Designing a minibinder against MoaC

The target is cyclic pyranopterin monophosphate synthase MoaC from an Elusimicrobiota bacterium, an enzyme of molybdenum cofactor biosynthesis. The site comprises the exposed edge of a β-strand, the helix beside it and nearby loops.

Target sequence: MIDISKKKITKRRAVAEGIIILTPQIINDIKNKKVPKGDVLSFAESAALLAVKNTPNVLPHCHPVKITKAKLNFEIKNDSIKVSCEVEGFDRTGFEMEALYGVAVSLLTIYDMCKVYKKEIKISQIYLKEKSK

Starting binder, 92 residues: QPYRRTFEFDNPDGNDALFFIKPLQLYAKAIYEYFERKLAKGGLKGADEIKRRIEEIFAELDALSKSGELSEAELQDILRRGREILRMLDEN

Here is the predicted structure of the unmutated complex.
Amino acid sequence: MIDISKKKITKRRAVAEGIIILTPQIINDIKNKKVPKGDVLSFAESAALLAVKNTPNVLPHCHPVKITKAKLNFEIKNDSIKVSCEVEGFDRTGFEMEALYGVAVSLLTIYDMCKVYKKEIKISQIYLKEKSK
Amino acid sequence: QPYRRTFEFDNPDGNDALFFIKPLQLYAKAIYEYFERKLAKGGLKGADEIKRRIEEIFAELDALSKSGELSEAELQDILRRGREILRMLDEN
């Protein structure tokens, strides 16, 4: 019986995306750094990257993986933000959950920092955009 | 043109310590910017102590970045100190 630990280490890449629906007022305050608890995108960046690497400590079926690149992109529209998280590395398994979790924590950070406005905030989508090996 | 913000982190050797150190540096920078906003509004209690704690974290992260090593205990200690600073800022 062959152990799955004998899978080859290959270069692997995953990109996840997600969308948070806000209001034009909240968007304007994010852009102008007026949100009371500080710069939303800076906190979201750091939280997402920590989450990417912490994924196997939270998701019970994920294993530690060797990550060589992570990229975050925020596209800010009139009433929404789209977050992309790209994760790349060399390992025996893919990085789709790391990318998804990075997006999720980024969106939760935005949610948490903006809930002071007492407006309806909705995380509308979290999805895997692409993966390759 | 839509507003875009991109952050990219390269870690070609897959060094776990460097993967945490860079995000922690971003975290400390975000905390410092929040501190500066509070300071500019005036009346920030304990401003000198808060600034000292943030600067200590920056100095430690700079040293860790140069060494390329980070223990789990150091990681958790930096995160705990960051949370304490954020609590102090939030309560002001």
């Amino acid at each position: 019986m062959i152990d799955i630990s004998k899978k080859k280490i290959t270069k692997r890449r995953a990109v996840a995306e997600g969308i948070i629906i806000l209001t034009p007022q909240i968007i304007n305050d994010i852009k102008n750094k007026k949100v009371p608890k500080g710069d939303v995108l800076s906190f979201a960046e750091s939280a997402a990257l920590l989450a990417v690497k912490n994924t196997p400590n939270v998701l019970p079926h994920c294993h530690p993986v060797k990550i060589t690149k992570a990229k975050l992109n925020f596209e800010i529209k009139n009433d929404s933000i789209k977050v992309s998280c790209e994760v790349e590395g060399f390992d025996r398994t893919g990085f789709e959950m790391e990318a998804l979790y990075g997006v999720a924590v980024s969106l939760l950070t935005i949610y948490d920092m903006c809930k002071v406005y007492k407006k309806e905030i909705k995380i509308s989508q979290i999805y895997l955009k692409e993966k390759s090996k | 043109q839509p507003y875009r913000r991109t952050f990219e982190f390269d870690n070609p050797d897959g060094n776990d310590a460097l993967f945490f150190i860079k995000p922690l540096q971003l975290y400390a920078k975000a905390i410092y910017e929040y501190f500066e906003r509070k300071l500019a509004k005036g009346g920030l209690k304990g401003a000198d102590e808060i600034k000292r704690r943030i600067e200590e974290i920056f100095a430690e992260l700079d040293a860790l970045s140069k060494s390329g090593e980070l223990s789990e205990a150091e990681l958790q200690d930096i995160l705990r100190r960051g949370r304490e600073i954020l609590r102090m800022l939030d309560e002001n």

The binder's first strand pairs with target residues Ala70 to Ile76, while its first helix lies across the target helix bearing Phe43, Leu49 and Lys53. Every structure and verdict here is a computer's estimate, and none comes from an experiment. Each mutant is made from the running best and compared with it, and mutations carry forward only where stated.

Binder Arg5, on the strand, forms salt bridges with target Asp39 and Glu45, hydrogen-bonds to Ser42, touches Leu41 and pairs its backbone with Phe74. Is p.Arg5Glu a downgrade from the running best?

Prediction: Yes, a downgrade. Only the Leu41 contact and backbone pairing survive. A negative charge probably sits poorly beside the target's acidic side chains.

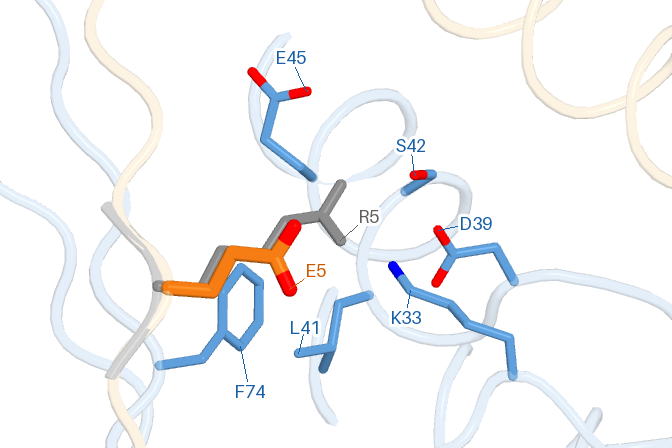
The p.Arg5Glu site near target Asp39, Ser42 and Glu45, with the old side chain gray, the new one orange and target residues blue. Throughout, dashed lines are the polar contacts of just the one model drawn; the discussion ignores those that don't recur across predictions.

Does p.Arg5Tyr, an aromatic ring in place of that salt-bridging arginine, increase binding, decrease it or leave it unchanged?

Prediction: Decreased. Tyrosine rests against target Leu41 and Phe74, but that apparently cannot repay the lost salt bridges and Ser42 hydrogen bond.

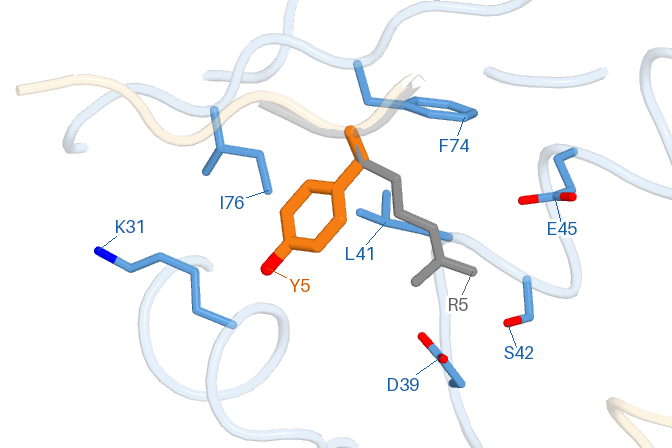
The p.Arg5Tyr site with target Asp39, Leu41, Glu45 and Phe74.

The binder's strand residue Phe7 lies against target Glu45 and Leu49, and its helix residue Leu26 against Ser46. How does p.Phe7Met + p.Leu26Phe bind compared with the running best?

Prediction: More weakly. Met7 keeps the old contacts, while Phe26 touches target Leu49 instead of Ser46. Either mutation could be responsible.

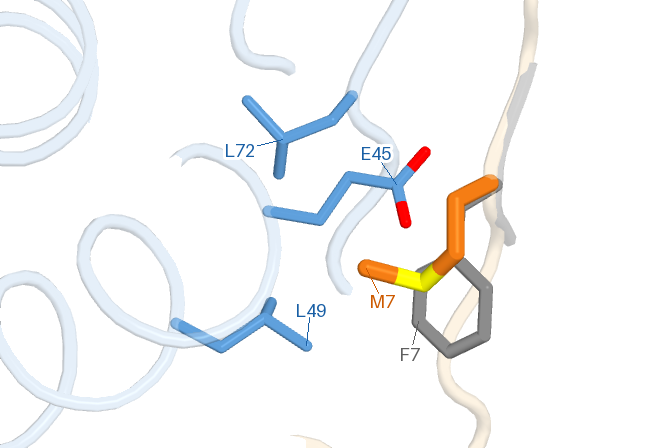
The p.Phe7Met site with target Glu45, Leu49 and Leu72.

In the loop after the binder's strand, Asn11 hydrogen-bonds to the backbone of target Ile67, and both touches Thr68 and pairs backbones with it. What affinity change is expected for p.Asn11Gln?

Prediction: A decrease. Gln11 makes no lasting contact with the target. The amide is the same, so the extra length is the likely problem.

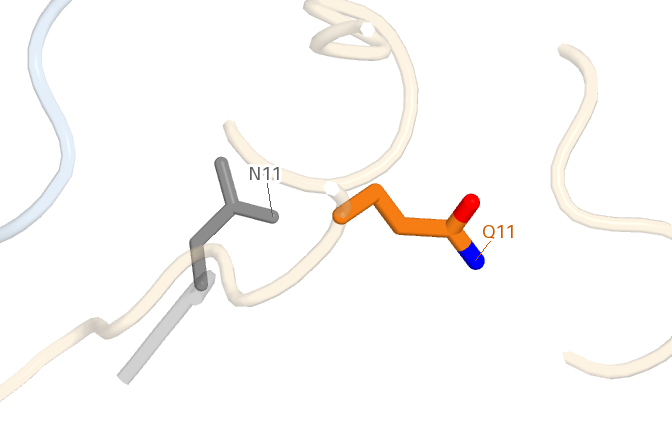
The p.Asn11Gln site, with the old binder overlaid on the new pose.

Binder Phe9, on the strand, pairs its backbone with target Ala70. Does p.Phe9Leu make a better binder?

Prediction: Yes, it does. The backbone bond is unchanged, so the contacts offer no explanation, though a smaller side chain may fit more easily. This mutant becomes the running best.

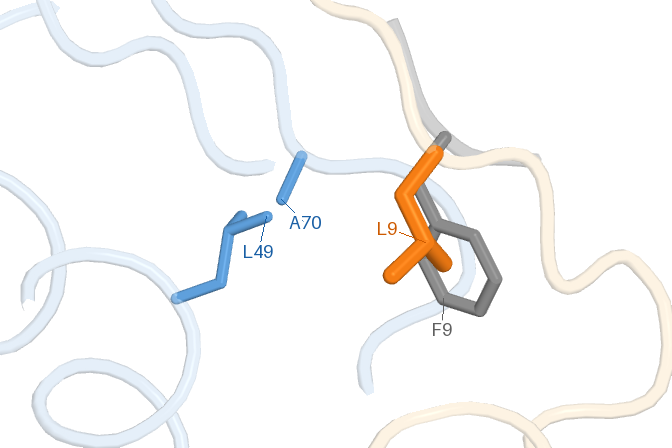
The p.Phe9Leu site with target Leu49 and Ala70.

Binder Asn11 holds target Ile67 and Thr68, and Ala30, on the first helix, sits against target Ser42 and Phe43. Does p.Asn11Gly + p.Ala30Asn push affinity up or down?

Prediction: Down, and sharply. Asn30 adds hydrogen bonds to Ser42, but Gly11 keeps only the backbone pairing with Thr68. Binder Tyr3, Arg4 and Phe19 also lose contacts. A looser loop or crowding at position 30 could contribute, and this mutant cannot separate them.

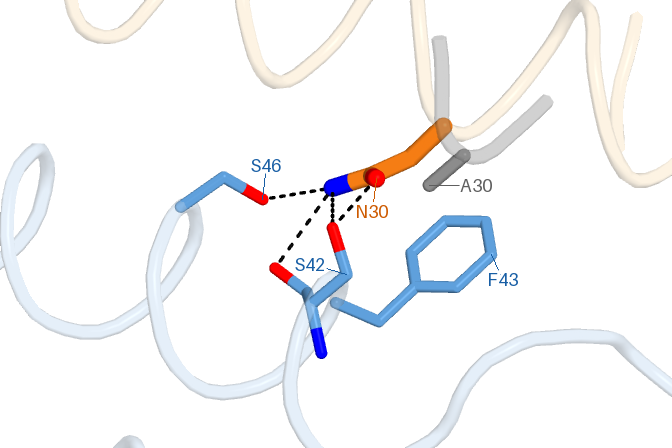
The p.Ala30Asn site with target Ser42, Phe43 and Ser46.

Binder Pro12, in the loop, only grazes target Thr68. Should p.Pro12Thr count as a downgrade?

Prediction: Yes, it should. Threonine is just as peripheral, but binder Asn11 loses its bond to Ile67, and Phe19 trades target Val52 and Ala70 for Lys69. Proline's rigidity probably holds the loop in position.

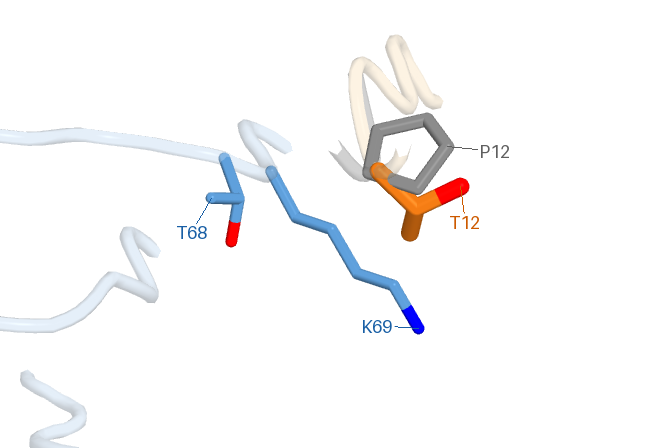
The p.Pro12Thr site with target Thr68 and Lys69.

How would you classify the effect on binding of p.Asn11His, which puts a ring where the binder's amide reaches the target Ile67 backbone?

Prediction: Decreased. Histidine keeps only the Thr68 backbone pairing, suggesting that its ring cannot reproduce asparagine's geometry. Binder Pro2 gains contact with target Glu75, while Phe19 loses Val52.

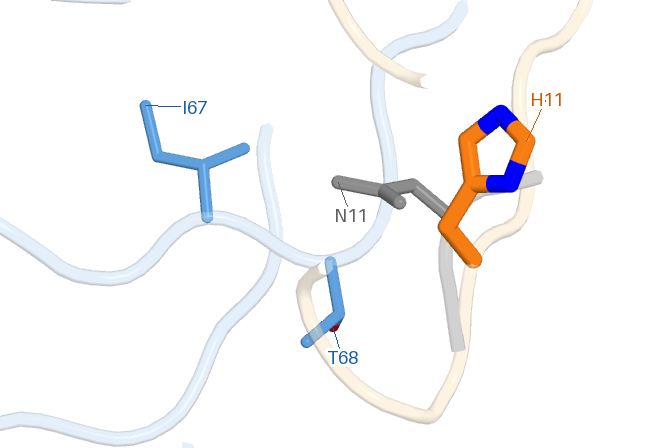
The p.Asn11His site with target Ile67 and Thr68.

Binder Arg4, on the strand, lies against target Glu75 and forms a salt bridge with it. How does p.Arg4Asn bind compared with the running best?

Prediction: About as well. Asparagine still touches Glu75 without the salt bridge, which may be too exposed to water to contribute much. Arg4 stays.

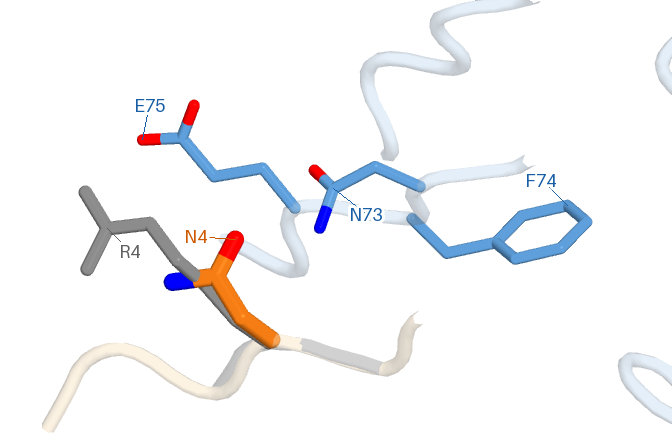
The p.Arg4Asn site with target Asn73, Phe74 and Glu75.

Binder Arg5 engages target Asp39, Leu41, Ser42 and Glu45, but also sits near the positively charged Lys33. What affinity change is expected for p.Arg5Ile?

Prediction: A large decrease. Only the backbone bond to Phe74 remains. Any relief from repulsion by Lys33 seems minor beside the lost polar bonds.

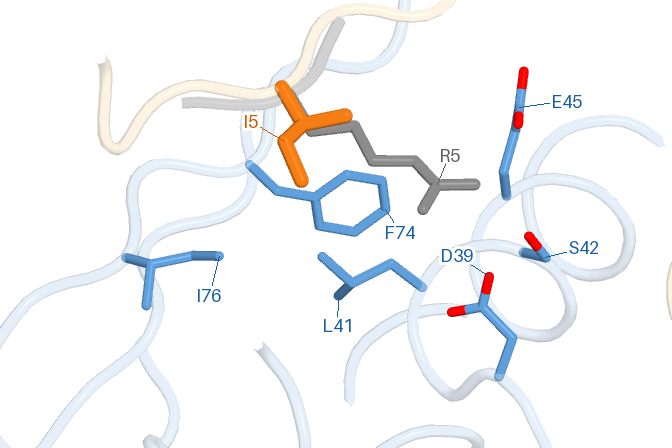
The p.Arg5Ile site with target Asp39, Leu41, Ser42 and Glu45.

Does p.Arg5Met, a long, flexible, neutral replacement for the arginine facing target Asp39 and Glu45, make a better binder?

Prediction: No, a much worse one. Methionine reaches Leu41 and keeps the backbone pairing, but makes no salt bridge or Ser42 bond, and binder Phe19 loses target Val52. Length without arginine's charged tip seems insufficient.

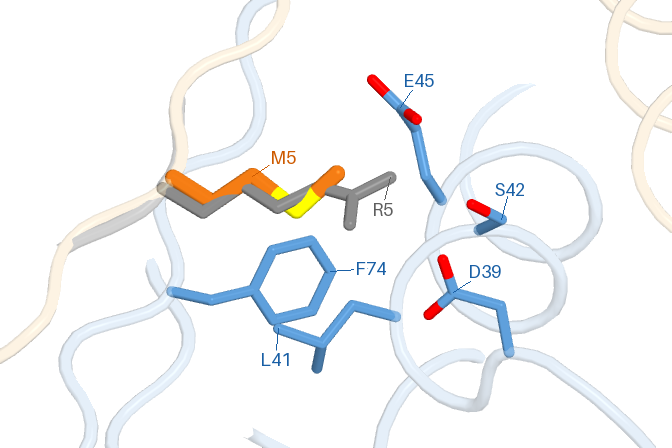
The p.Arg5Met site with target Asp39, Leu41, Ser42 and Glu45.

Aspartate closely matches the shape of binder Asn11, which bonds to the target Ile67 backbone. Does p.Asn11Asp move affinity up or down?

Prediction: Down. The Thr68 backbone pairing persists, but the Ile67 bond goes. Asparagine probably donates a hydrogen to a backbone carbonyl there, which a carboxylate cannot do.

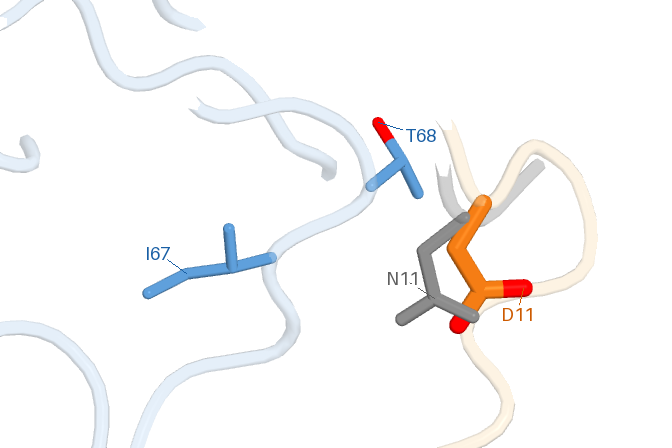
The p.Asn11Asp site with target Ile67 and Thr68.

Binder Arg37, on the first helix, hydrogen-bonds to the backbones of target Lys33 and Val35 and touches Lys33 and Gly38. Is p.Arg37Lys a downgrade?

Prediction: No, essentially a lateral move. Lysine keeps the Lys33 bond and now touches Pro36, while binder Arg5 is no longer near Lys33. Either basic residue seems to suit this target loop, and Arg37 stays.

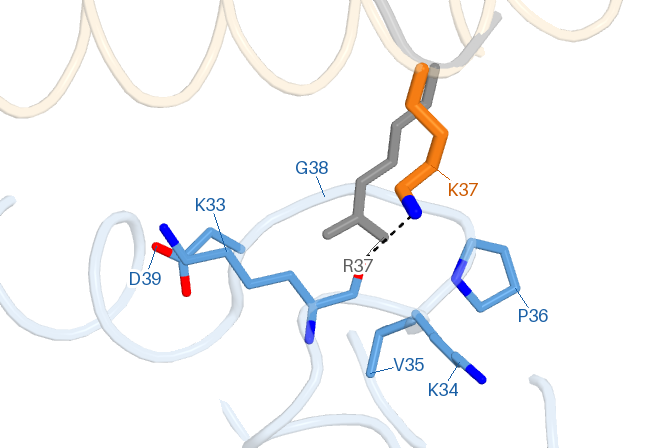
The p.Arg37Lys site with target Lys33, Val35, Pro36 and Gly38.

Binder Leu24, on the first helix, rests against target Leu50. Is binding increased, decreased or unchanged by p.Leu24Ile?

Prediction: Decreased. Isoleucine only brushes Leu50. It branches closer to the backbone, which likely spoils the fit.

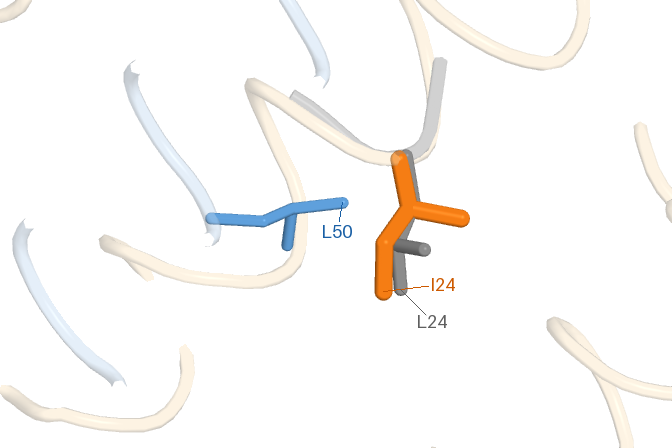
The p.Leu24Ile site with target Leu50.

How does p.Leu24Phe, with a larger side chain at that Leu50 contact, bind compared with the running best?

Prediction: Far more weakly. Phe24 has no consistent target contact. Binder Pro23 gains a backbone hydrogen bond to target Ser46, but Phe19 loses Val52 and Ala30 loses Ser42, hinting that the helix shifts. Shape appears to matter more here than hydrophobic bulk.

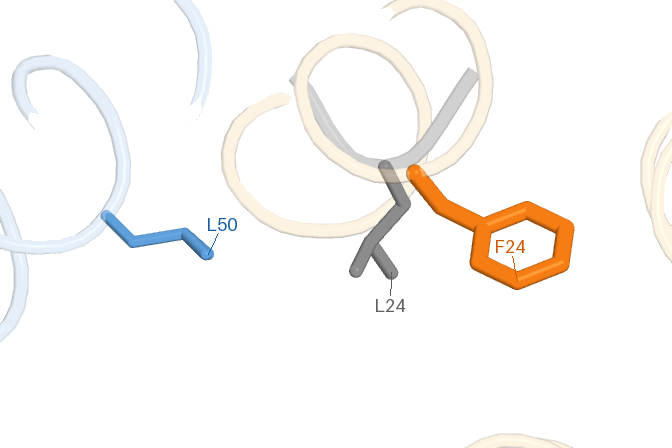
The p.Leu24Phe site with target Leu50.

Binder Phe7 touches target Glu45 and Leu49, and Phe20, on the first helix, touches Leu50 and Lys53. What affinity change is expected for p.Phe7Val + p.Phe20Tyr?

Prediction: An increase. Val7 keeps its backbone bond to target Leu72 and now lies against that residue and Glu45, while Tyr20 keeps the old contacts. Valine's preference for strands may help, but neither mutation is tested alone. Both join the running best.

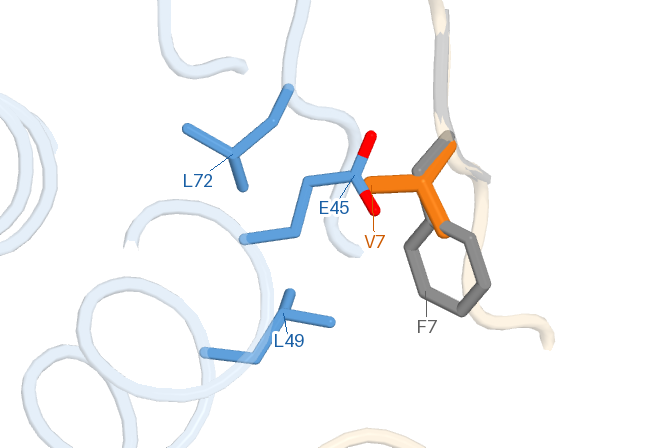
The p.Phe7Val site with target Glu45, Leu49 and Leu72.

Binder Pro23, within the first helix, sits against target Leu49 and Leu50. Does p.Pro23Ala make a better binder?

Prediction: Yes, it does. Alanine keeps those contacts. Binder Phe19 now reaches Leu49 and Tyr20 hydrogen-bonds to the Lys53 backbone, although Tyr20 loses Leu50 and Tyr27 loses Phe43. Removing proline probably lets the helix settle into a more regular shape. This mutation is kept.

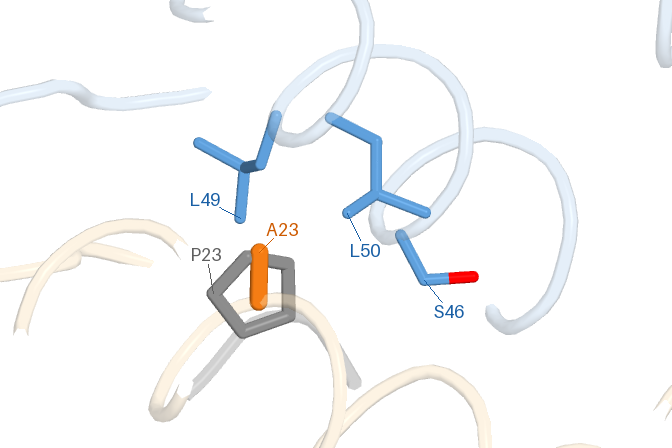
The p.Pro23Ala site with target Ser46, Leu49 and Leu50.

The best design overall is p.Phe7Val + p.Phe9Leu + p.Phe20Tyr + p.Pro23Ala. It is predicted to bind far better than the starting design, with a confidently modelled interface.

Final sequence: QPYRRTVELDNPDGNDALFYIKALQLYAKAIYEYFERKLAKGGLKGADEIKRRIEEIFAELDALSKSGELSEAELQDILRRGREILRMLDEN

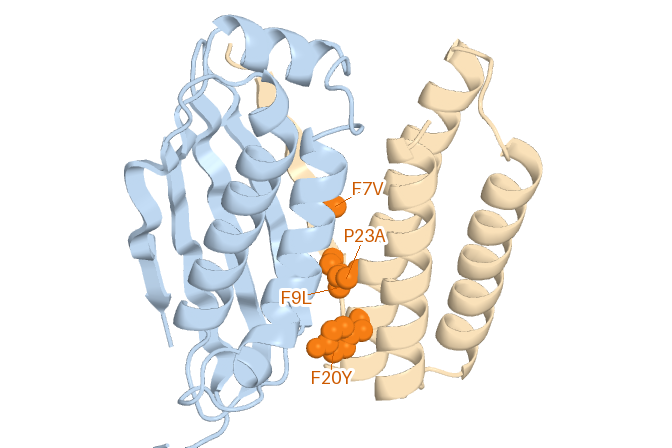
The final complex, with the target pale blue, the binder pale orange and the side chains that differ from the start as orange spheres.

For this target, the predictions favor a binder strand paired with target Ala70, Leu72, Phe74 and Ile76, with specific polar anchors. Binder position 5 wants arginine facing target Asp39, Ser42 and Glu45, and the acidic, aromatic and aliphatic replacements all fare worse. Position 11 wants asparagine's short amide for the target Ile67 backbone, with Pro12 beside it. Positions 4 and 37 are more forgiving, accepting asparagine and lysine respectively.

Around target Leu49 and Leu50, the predictions favor modest hydrophobic side chains on the binder: leucine at 9, alanine at 23 and leucine at 24, with Val7 and Tyr20 supported only as a pair. Binder Phe19 covers target Leu49, Val52 and Ile67, while Ala30, Ile31, Tyr34 and Leu86 surround target Phe43, though none of these is varied alone. The things to avoid are losing the charge at 5, reshaping the loop at 11 and 12, keeping proline at 23, and placing a β-branched or aromatic side chain at 24.